# A minibinder against YtxJ

The starting design is an 82-residue minibinder that lays its beta strands against YtxJ, a bacillithiol system redox-active protein from Bacillales.

Target: MVMSKIETEEQFNELLKEDTFLLFKHSVTCPVSAEAFEQYERYILENEQLKTAYLAVQEARPLSNYVAETFDVKHQSPQAILFKSGKPAWNESHWRITYDSLSKAITE

Starting binder: QSRDYIVKEGDYTFYLEEDDDEIEIVVEAPPGVSVREAERAVRRLLRRLGRRRYTIDFDEQRRRKNGRLLFLFEITLYPENQ

This is the structural model for those sequences.
Amino acid sequence: MVMSKIETEEQFNELLKEDTFLLFKHSVTCPVSAEAFEQYERYILENEQLKTAYLAVQEARPLSNYVAETFDVKHQSPQAILFKSGKPAWNESHWRITYDSLSKAITE
Amino acid sequence: QSRDYIVKEGDYTFYLEEDDDEIEIVVEAPPGVSVREAERAVRRLLRRLGRRRYTIDFDEQRRRKNGRLLFLFEITLYPENQ
Repeated sequence: MVMSKIETEEQFNELLKEDTFLLFKHSVTCPVSAEAFEQYERYILENEQLKTAYLAVQEARPLSNYVAETFDVKHQSPQAILFKSGKPAWNESHWRITYDSLSKAITE
Repeated sequence: QSRDYIVKEGDYTFYLEEDDDEIEIVVEAPPGVSVREAERAVRRLLRRLGRRRYTIDFDEQRRRKNGRLLFLFEITLYPENQ
């Protein structure tokens, strides 16, 4: 399963209906985000059942702001946000987004 | 509203994400640059951008695979004085 790139609130809200959903906020020009995105890609390739999507902050700023405001999760980029039952359950940013931190958050 | 942009100055590249009261800056620097040198570069950049009232917090640094260094700084902006 390959991750989906999303740009709109409608796409996000449809994915939020899943029991578990991982969102990645990606800054496409930033090397820190490139490193975190590599970790995220590795994780989802080994965990294909996970429902996940990413947004590119430079391309989907309104969606990025909507997520931060609606769920009261301070915006950061890169940022990974795990939603369970439509509510934020975990988030991390920058170099704290790793294969291991994603694995721990998702499997508990 | 937030915005992001890139500034290049000498051998440094700065990746900035800014909103009304904060700037997050990633500094990409050549090998051997210290945190102190990177912070001085951030202060020079902020002066050129007209920012005069702020605090800087260093978060973390890493080395890229190509040997260049990345430094993460968080800038808090203050509107007036003192």

The structures and binding effects described here all come from computation, without measurement, and may be mistaken.

The target's surface is mostly loops and helices. The binder's Asp4 and Glu17 form salt bridges with target Arg61, while its Glu24 hydrogen-bonds to target His94. Binder Tyr15 rests on the target's Thr29 and Pro31, and binder Glu60, Arg62, Leu70 and Leu72 gather around target Trp95.

Each mutant carries edits to the binder and is compared with the incumbent, the best design so far.

## Around the target's Arg61 and Trp95

What happens with Ser2Gly, in the opening loop, and Glu60Ala, on strand 4?

Prediction: The mutant comes out ahead. Gly2 uses its backbone to hydrogen-bond to target Arg61, the serine's former partner, and Ala60 touches target Trp95 as the glutamate did. Removing an acid from beside that ring may ease packing, though neither edit is tested alone. Both carry forward in the new incumbent.

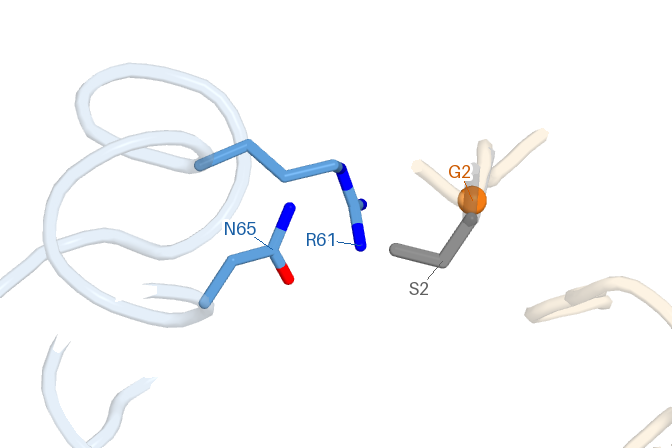
Ser2Gly near target Arg61 and Asn65, with the old side chain gray, the new one orange and target residues blue. Only one of the repeated predictions is pictured each time, with dashes for its possible hydrogen bonds; the text goes by what most predictions agree on, which may be fewer bonds.

How does Arg62Leu, also on strand 4, fare?

Prediction: It is expected to hurt badly. Leucine still lies against target Trp95, and binder Arg64 gains contact with target Pro31, while binder Asp4 stops packing on target Gln58. Arginine's flat, positive tip can interact favorably with an aromatic ring, which may be what leucine cannot supply.

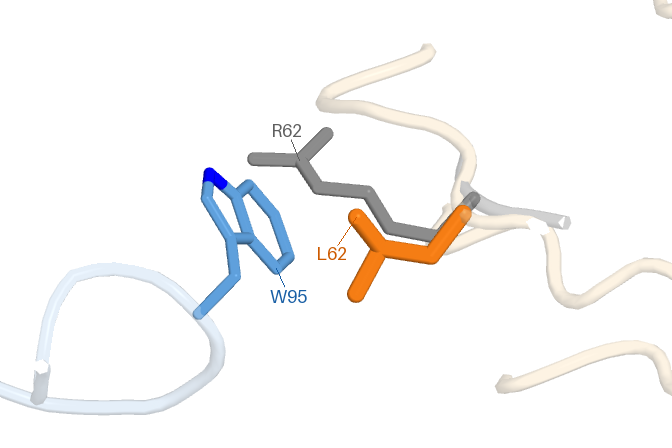
Arg62Leu beside target Trp95.

What about Glu17Asp on strand 2 together with Leu70Phe on strand 5?

Prediction: This pair is predicted to bind much worse. Asp17 keeps the links to target Arg61 and His75 and adds a hydrogen bond to target Ser77. Phe70 meets the target's Pro31 and Trp95, as leucine did, but binder Ala60 loses Trp95 and binder Tyr15 trades target Thr29 for Cys30. The bulkier ring may disturb the fit, although either edit could be responsible.

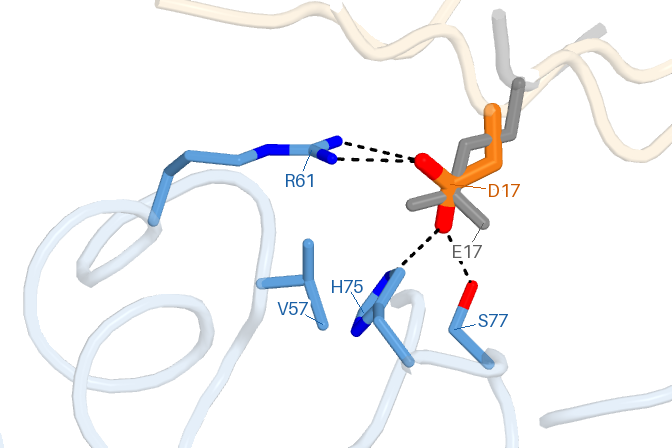
Glu17Asp among target Val57, Arg61, His75 and Ser77.

## The target's Ser27 to Pro31 stretch and Gln58

What does Tyr15Gln do on strand 2?

Prediction: The edit is predicted to diminish binding. Tyrosine covers target Thr29 and Pro31, whereas glutamine hydrogen-bonds to Thr29, touches target Cys30 and leaves the proline. Aromatic rings pack well on proline, and the new hydrogen bond apparently cannot make up for that surface.

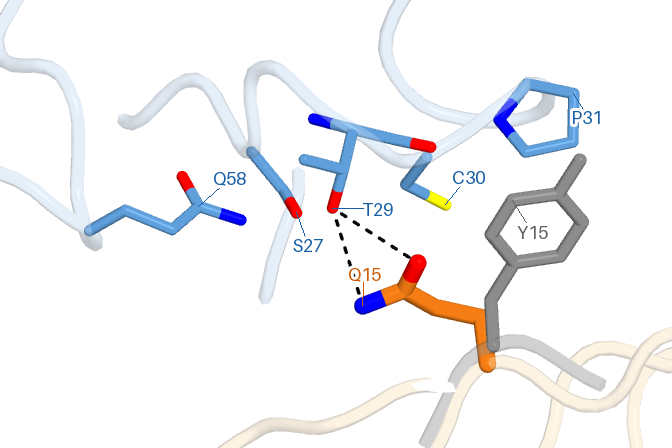
Tyr15Gln with target Ser27, Thr29, Cys30, Pro31 and Gln58.

Where do Asp4Gln, on strand 1, and Ala60Leu leave the design?

Prediction: It falls far behind in the prediction. Gln4 retains target Gln58 and hydrogen-bonds to target Ser27, but gives up the salt bridge to target Arg61, which binder Gly2 also releases. Leu60 still touches target Trp95 with a larger side chain. The effects of lost charge and added bulk cannot be separated here.

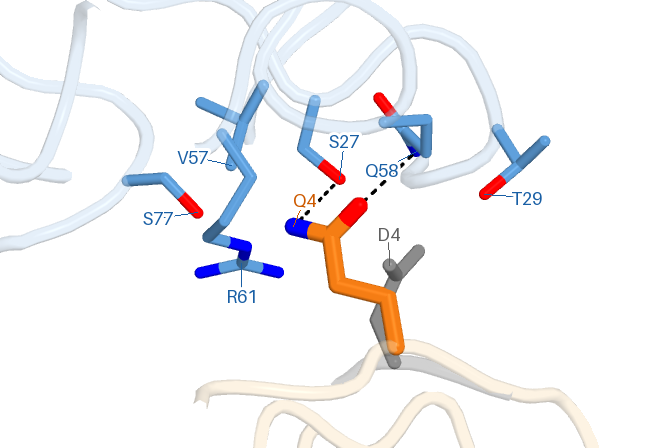
Asp4Gln near target Ser27, Gln58 and Arg61.

## The target's His94 to Arg96 loop

What follows from Asp59Tyr and Arg62Phe, both on strand 4?

Prediction: Binding is expected to be much worse. In the incumbent, Asp59 only grazes target Arg96, and Arg62 lies on target Trp95. The mutant's placement on the target is too uncertain for its contacts to explain the result.

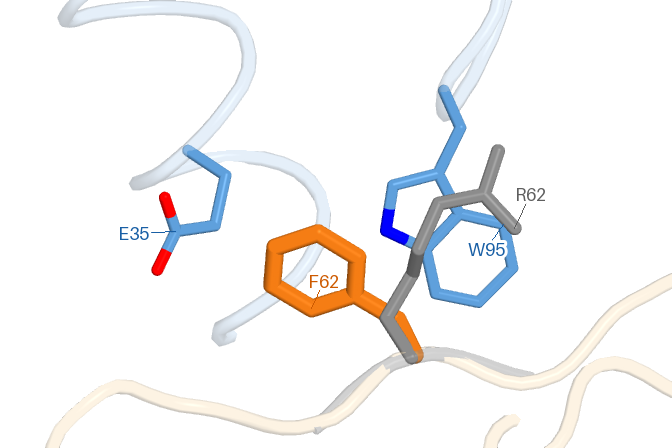
Arg62Phe with target Glu35 and Trp95.

How do Glu24Asp, on strand 3, and Arg62Asn compare with the incumbent?

Prediction: They come out well behind in the prediction. Glu24 packs on and hydrogen-bonds to target His94, but the shorter aspartate only brushes that residue and target Gln76. Asn62 stays on target Trp95 without arginine's length or charge. Reduced reach at either position could matter.

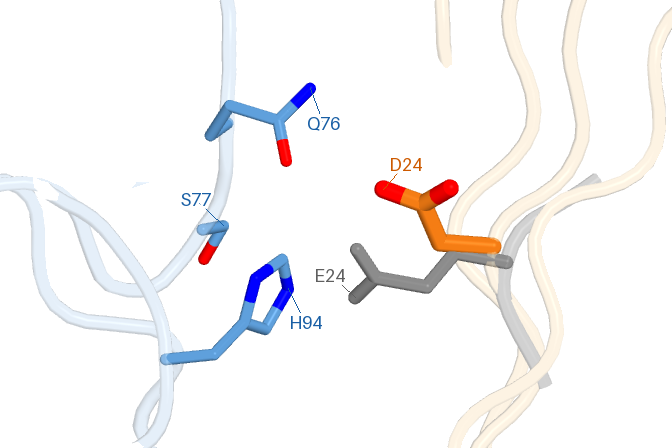
Glu24Asp facing target Gln76, Ser77 and His94.

What is the effect of Arg62Ala with the loop edit Lys65Asn?

Prediction: The combination is expected to hurt considerably. Binder position 65 has no lasting target contact in either the incumbent or the mutant. Ala62 offers target Trp95 only a methyl group, and binder Gly2 loses its bond to target Arg61. Losing Arg62 is the likelier cause, given the leucine result.

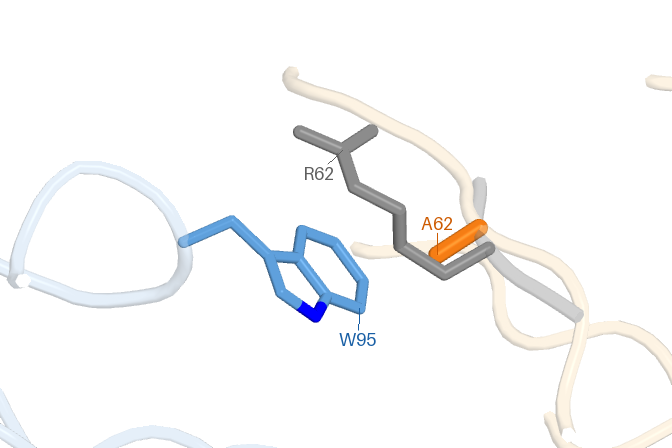
Arg62Ala beside target Trp95.

What happens when Glu17Asp is paired with Glu24Gln?

Prediction: The mutant is predicted to bind better. Asp17 again holds target Arg61, His75 and Ser77. Gln24, as long as glutamate but neutral, keeps the hydrogen bond to target His94, adds one to the His75 backbone and packs on target Gln76. Binder Asp19 also bridges to Arg61 as Gly2 lets go.

Both edits enter the incumbent, with the credit undivided. Since Asp17 is acceptable here, suspicion for the earlier setback shifts toward Leu70Phe.

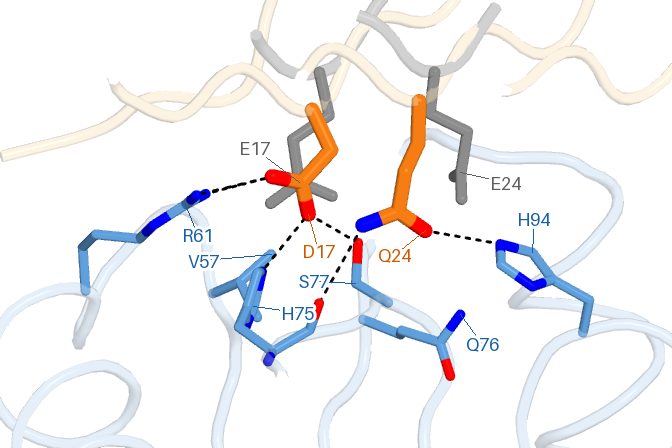
Glu17Asp and Glu24Gln with target Arg61, His75, Gln76, Ser77 and His94.

How does Asp59Glu affect the design?

Prediction: It comes out about level, and the incumbent stays. Asp59 now forms a salt bridge with target Arg96, while the longer glutamate finds no steady partner. That bridge therefore seems to contribute little.

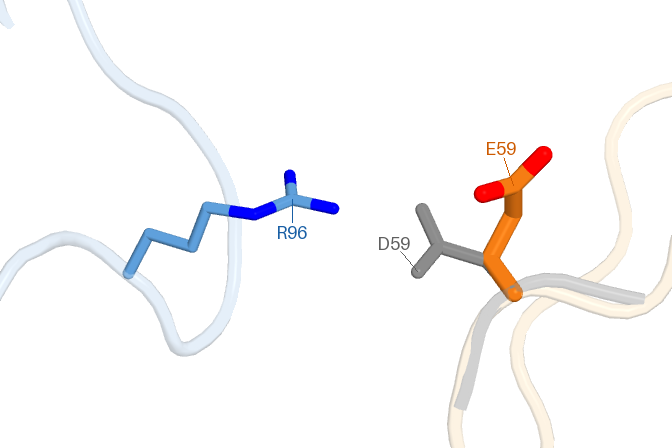
Asp59Glu near target Arg96.

## Across the target's Cys30, Gln58 and Gln76

What do Tyr15Val and the strand 5 edit Glu74Trp bring?

Prediction: Together they are predicted to diminish binding. Tyr15 now spans target Thr29, Cys30 and Pro31, of which valine reaches only Cys30. Binder position 74 exchanges a salt bridge with the target's Lys74 for packing on target Gln76 and His94, and binder Gln24 loses its bond to the target's His75 backbone. Either edit may carry the cost.

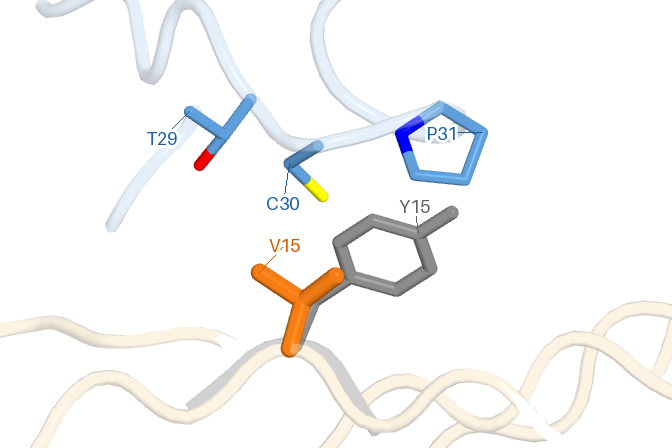
Tyr15Val against target Thr29, Cys30 and Pro31.

And Asp4Ser combined with Tyr15Leu?

Prediction: This mutant is predicted to bind far worse. Ser4 replaces the salt bridge to target Arg61 with a hydrogen bond and loses target Ser27 and Gln58. Leu15 keeps target Cys30 and Pro31 but misses Thr29. Coverage shrinks at both positions, which may explain the decline.

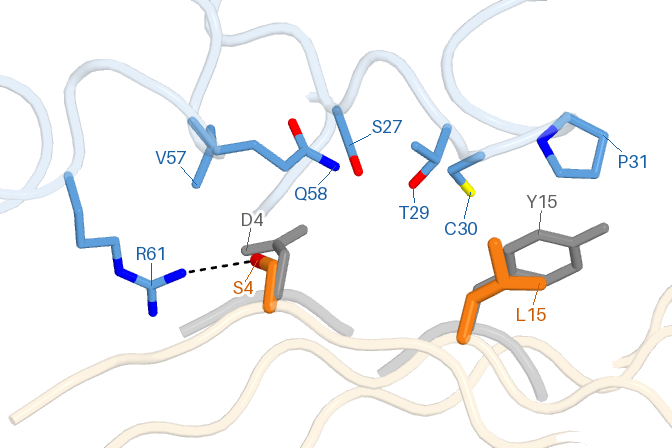
Asp4Ser and Tyr15Leu with target Ser27, Thr29, Cys30, Pro31, Gln58 and Arg61.

What does Asp4Ala do on its own?

Prediction: It is expected to help, and it joins the incumbent. Alanine gives up the hydrogen bond to target Ser27 and the salt bridge to target Arg61, keeping only the packing on target Gln58. The contacts alone do not explain the gain. With binder Asp17 and Asp19 already at Arg61, another acid may cost more to strip of water than it returns. The earlier glutamine and serine mutants also removed this charge, but each carried a second edit.

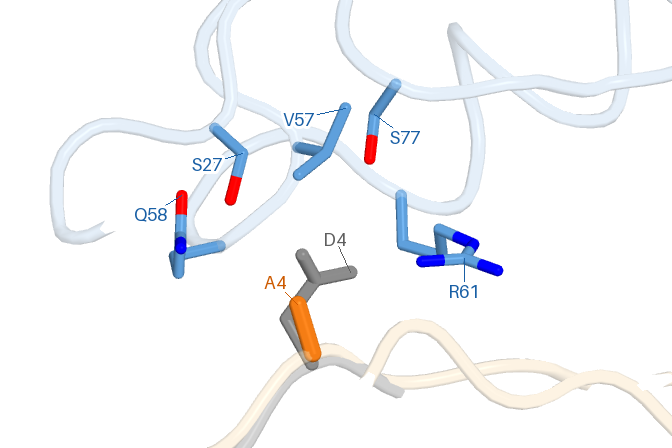
Asp4Ala near target Ser27, Gln58 and Arg61.

How do Gln24Tyr and Arg62Gln fare together?

Prediction: The prediction puts them far behind. Tyr24 hydrogen-bonds to the target's Lys74 and Gln76 and packs on Gln76 and His94, though glutamine's hydrogen bond to His94 is gone. Gln62 remains on target Trp95. The result fits a need for Arg62, leaving tyrosine's own effect unknown.

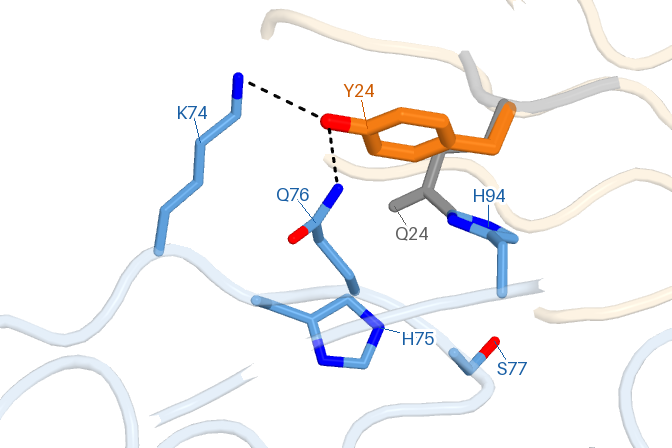
Gln24Tyr with target Lys74, Gln76 and His94.

What results from combining Tyr15Gln and Leu70Phe?

Prediction: A large loss of binding is expected. Gln15 leaves target Thr29, touches Cys30, Pro31 and Val32, and hydrogen-bonds to the Val32 backbone. Phe70 keeps target Trp95 but moves from Pro31 to Val32. Binder Val26 loses target Cys30 and Val32, and binder Gln24 its bond to target His94, suggesting that the larger ring displaces neighboring contacts.

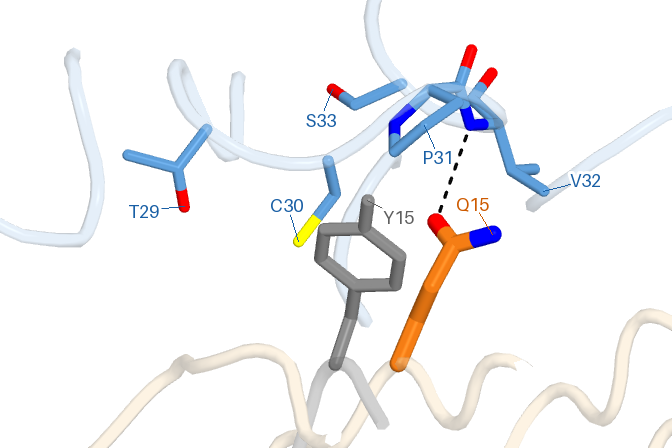
Tyr15Gln with target Thr29, Cys30, Pro31, Val32 and Ser33.

What about Ile6Phe, on strand 1, with Asp17Pro?

Prediction: The design is predicted to bind much worse. Position 6 only skims target Thr29 with either side chain. Pro17 loses aspartate's links to target Arg61, His75 and Ser77, and the binder shifts, with its Glu18 now bridging to Arg61. Proline also lacks a backbone NH for strand pairing, making it the likelier cause.

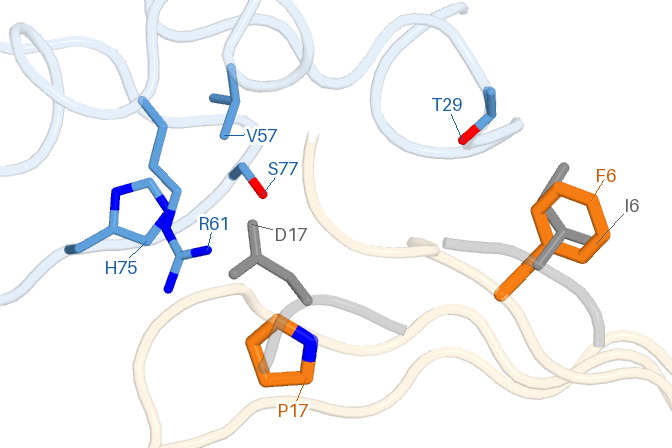
Asp17Pro and Ile6Phe with target Thr29, Arg61, His75 and Ser77.

## The whole interface

The best design overall carries Ser2Gly, Asp4Ala, Glu17Asp, Glu24Gln and Glu60Ala. It is predicted to bind far better than the start, with a confidently modelled interface.

Final binder: QGRAYIVKEGDYTFYLDEDDDEIQIVVEAPPGVSVREAERAVRRLLRRLGRRRYTIDFDAQRRRKNGRLLFLFEITLYPENQ

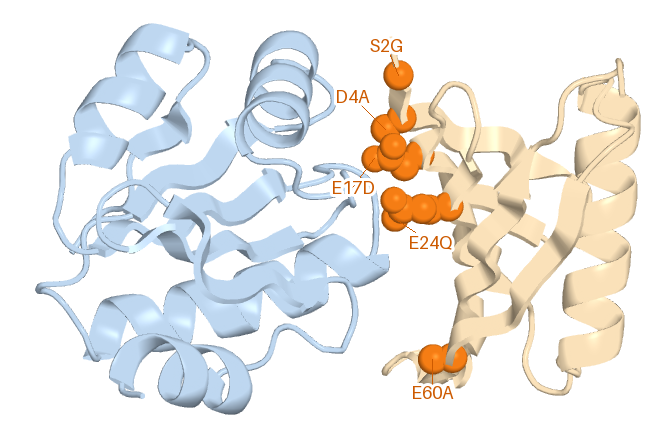
The final complex, with the target pale blue, the binder pale orange and side chains that differ from the start as orange spheres.

Around target Trp95, the predictions favor binder Arg62, leucines at 70 and 72, and a small Ala60. Every mutant replacing Arg62 or carrying Phe70 falls far behind, although only Arg62Leu is tested alone. Over target Thr29, Cys30 and Pro31, they favor the broad ring of Tyr15, with binder Val26 on neighboring target Val32.

On the polar side, they favor an acid at binder position 17 for target Arg61, His75 and Ser77, supported by binder Asp19. Position 24 suits a glutamine long enough to reach target His94 and Gln76, and position 4 an uncharged alanine against target Gln58.

The predictions argue against smaller side chains at 15, proline at 17, extra bulk at 70 and giving up arginine at 62. They also caution against valuing every salt bridge, since those at binder positions 4 and 59 appear dispensable.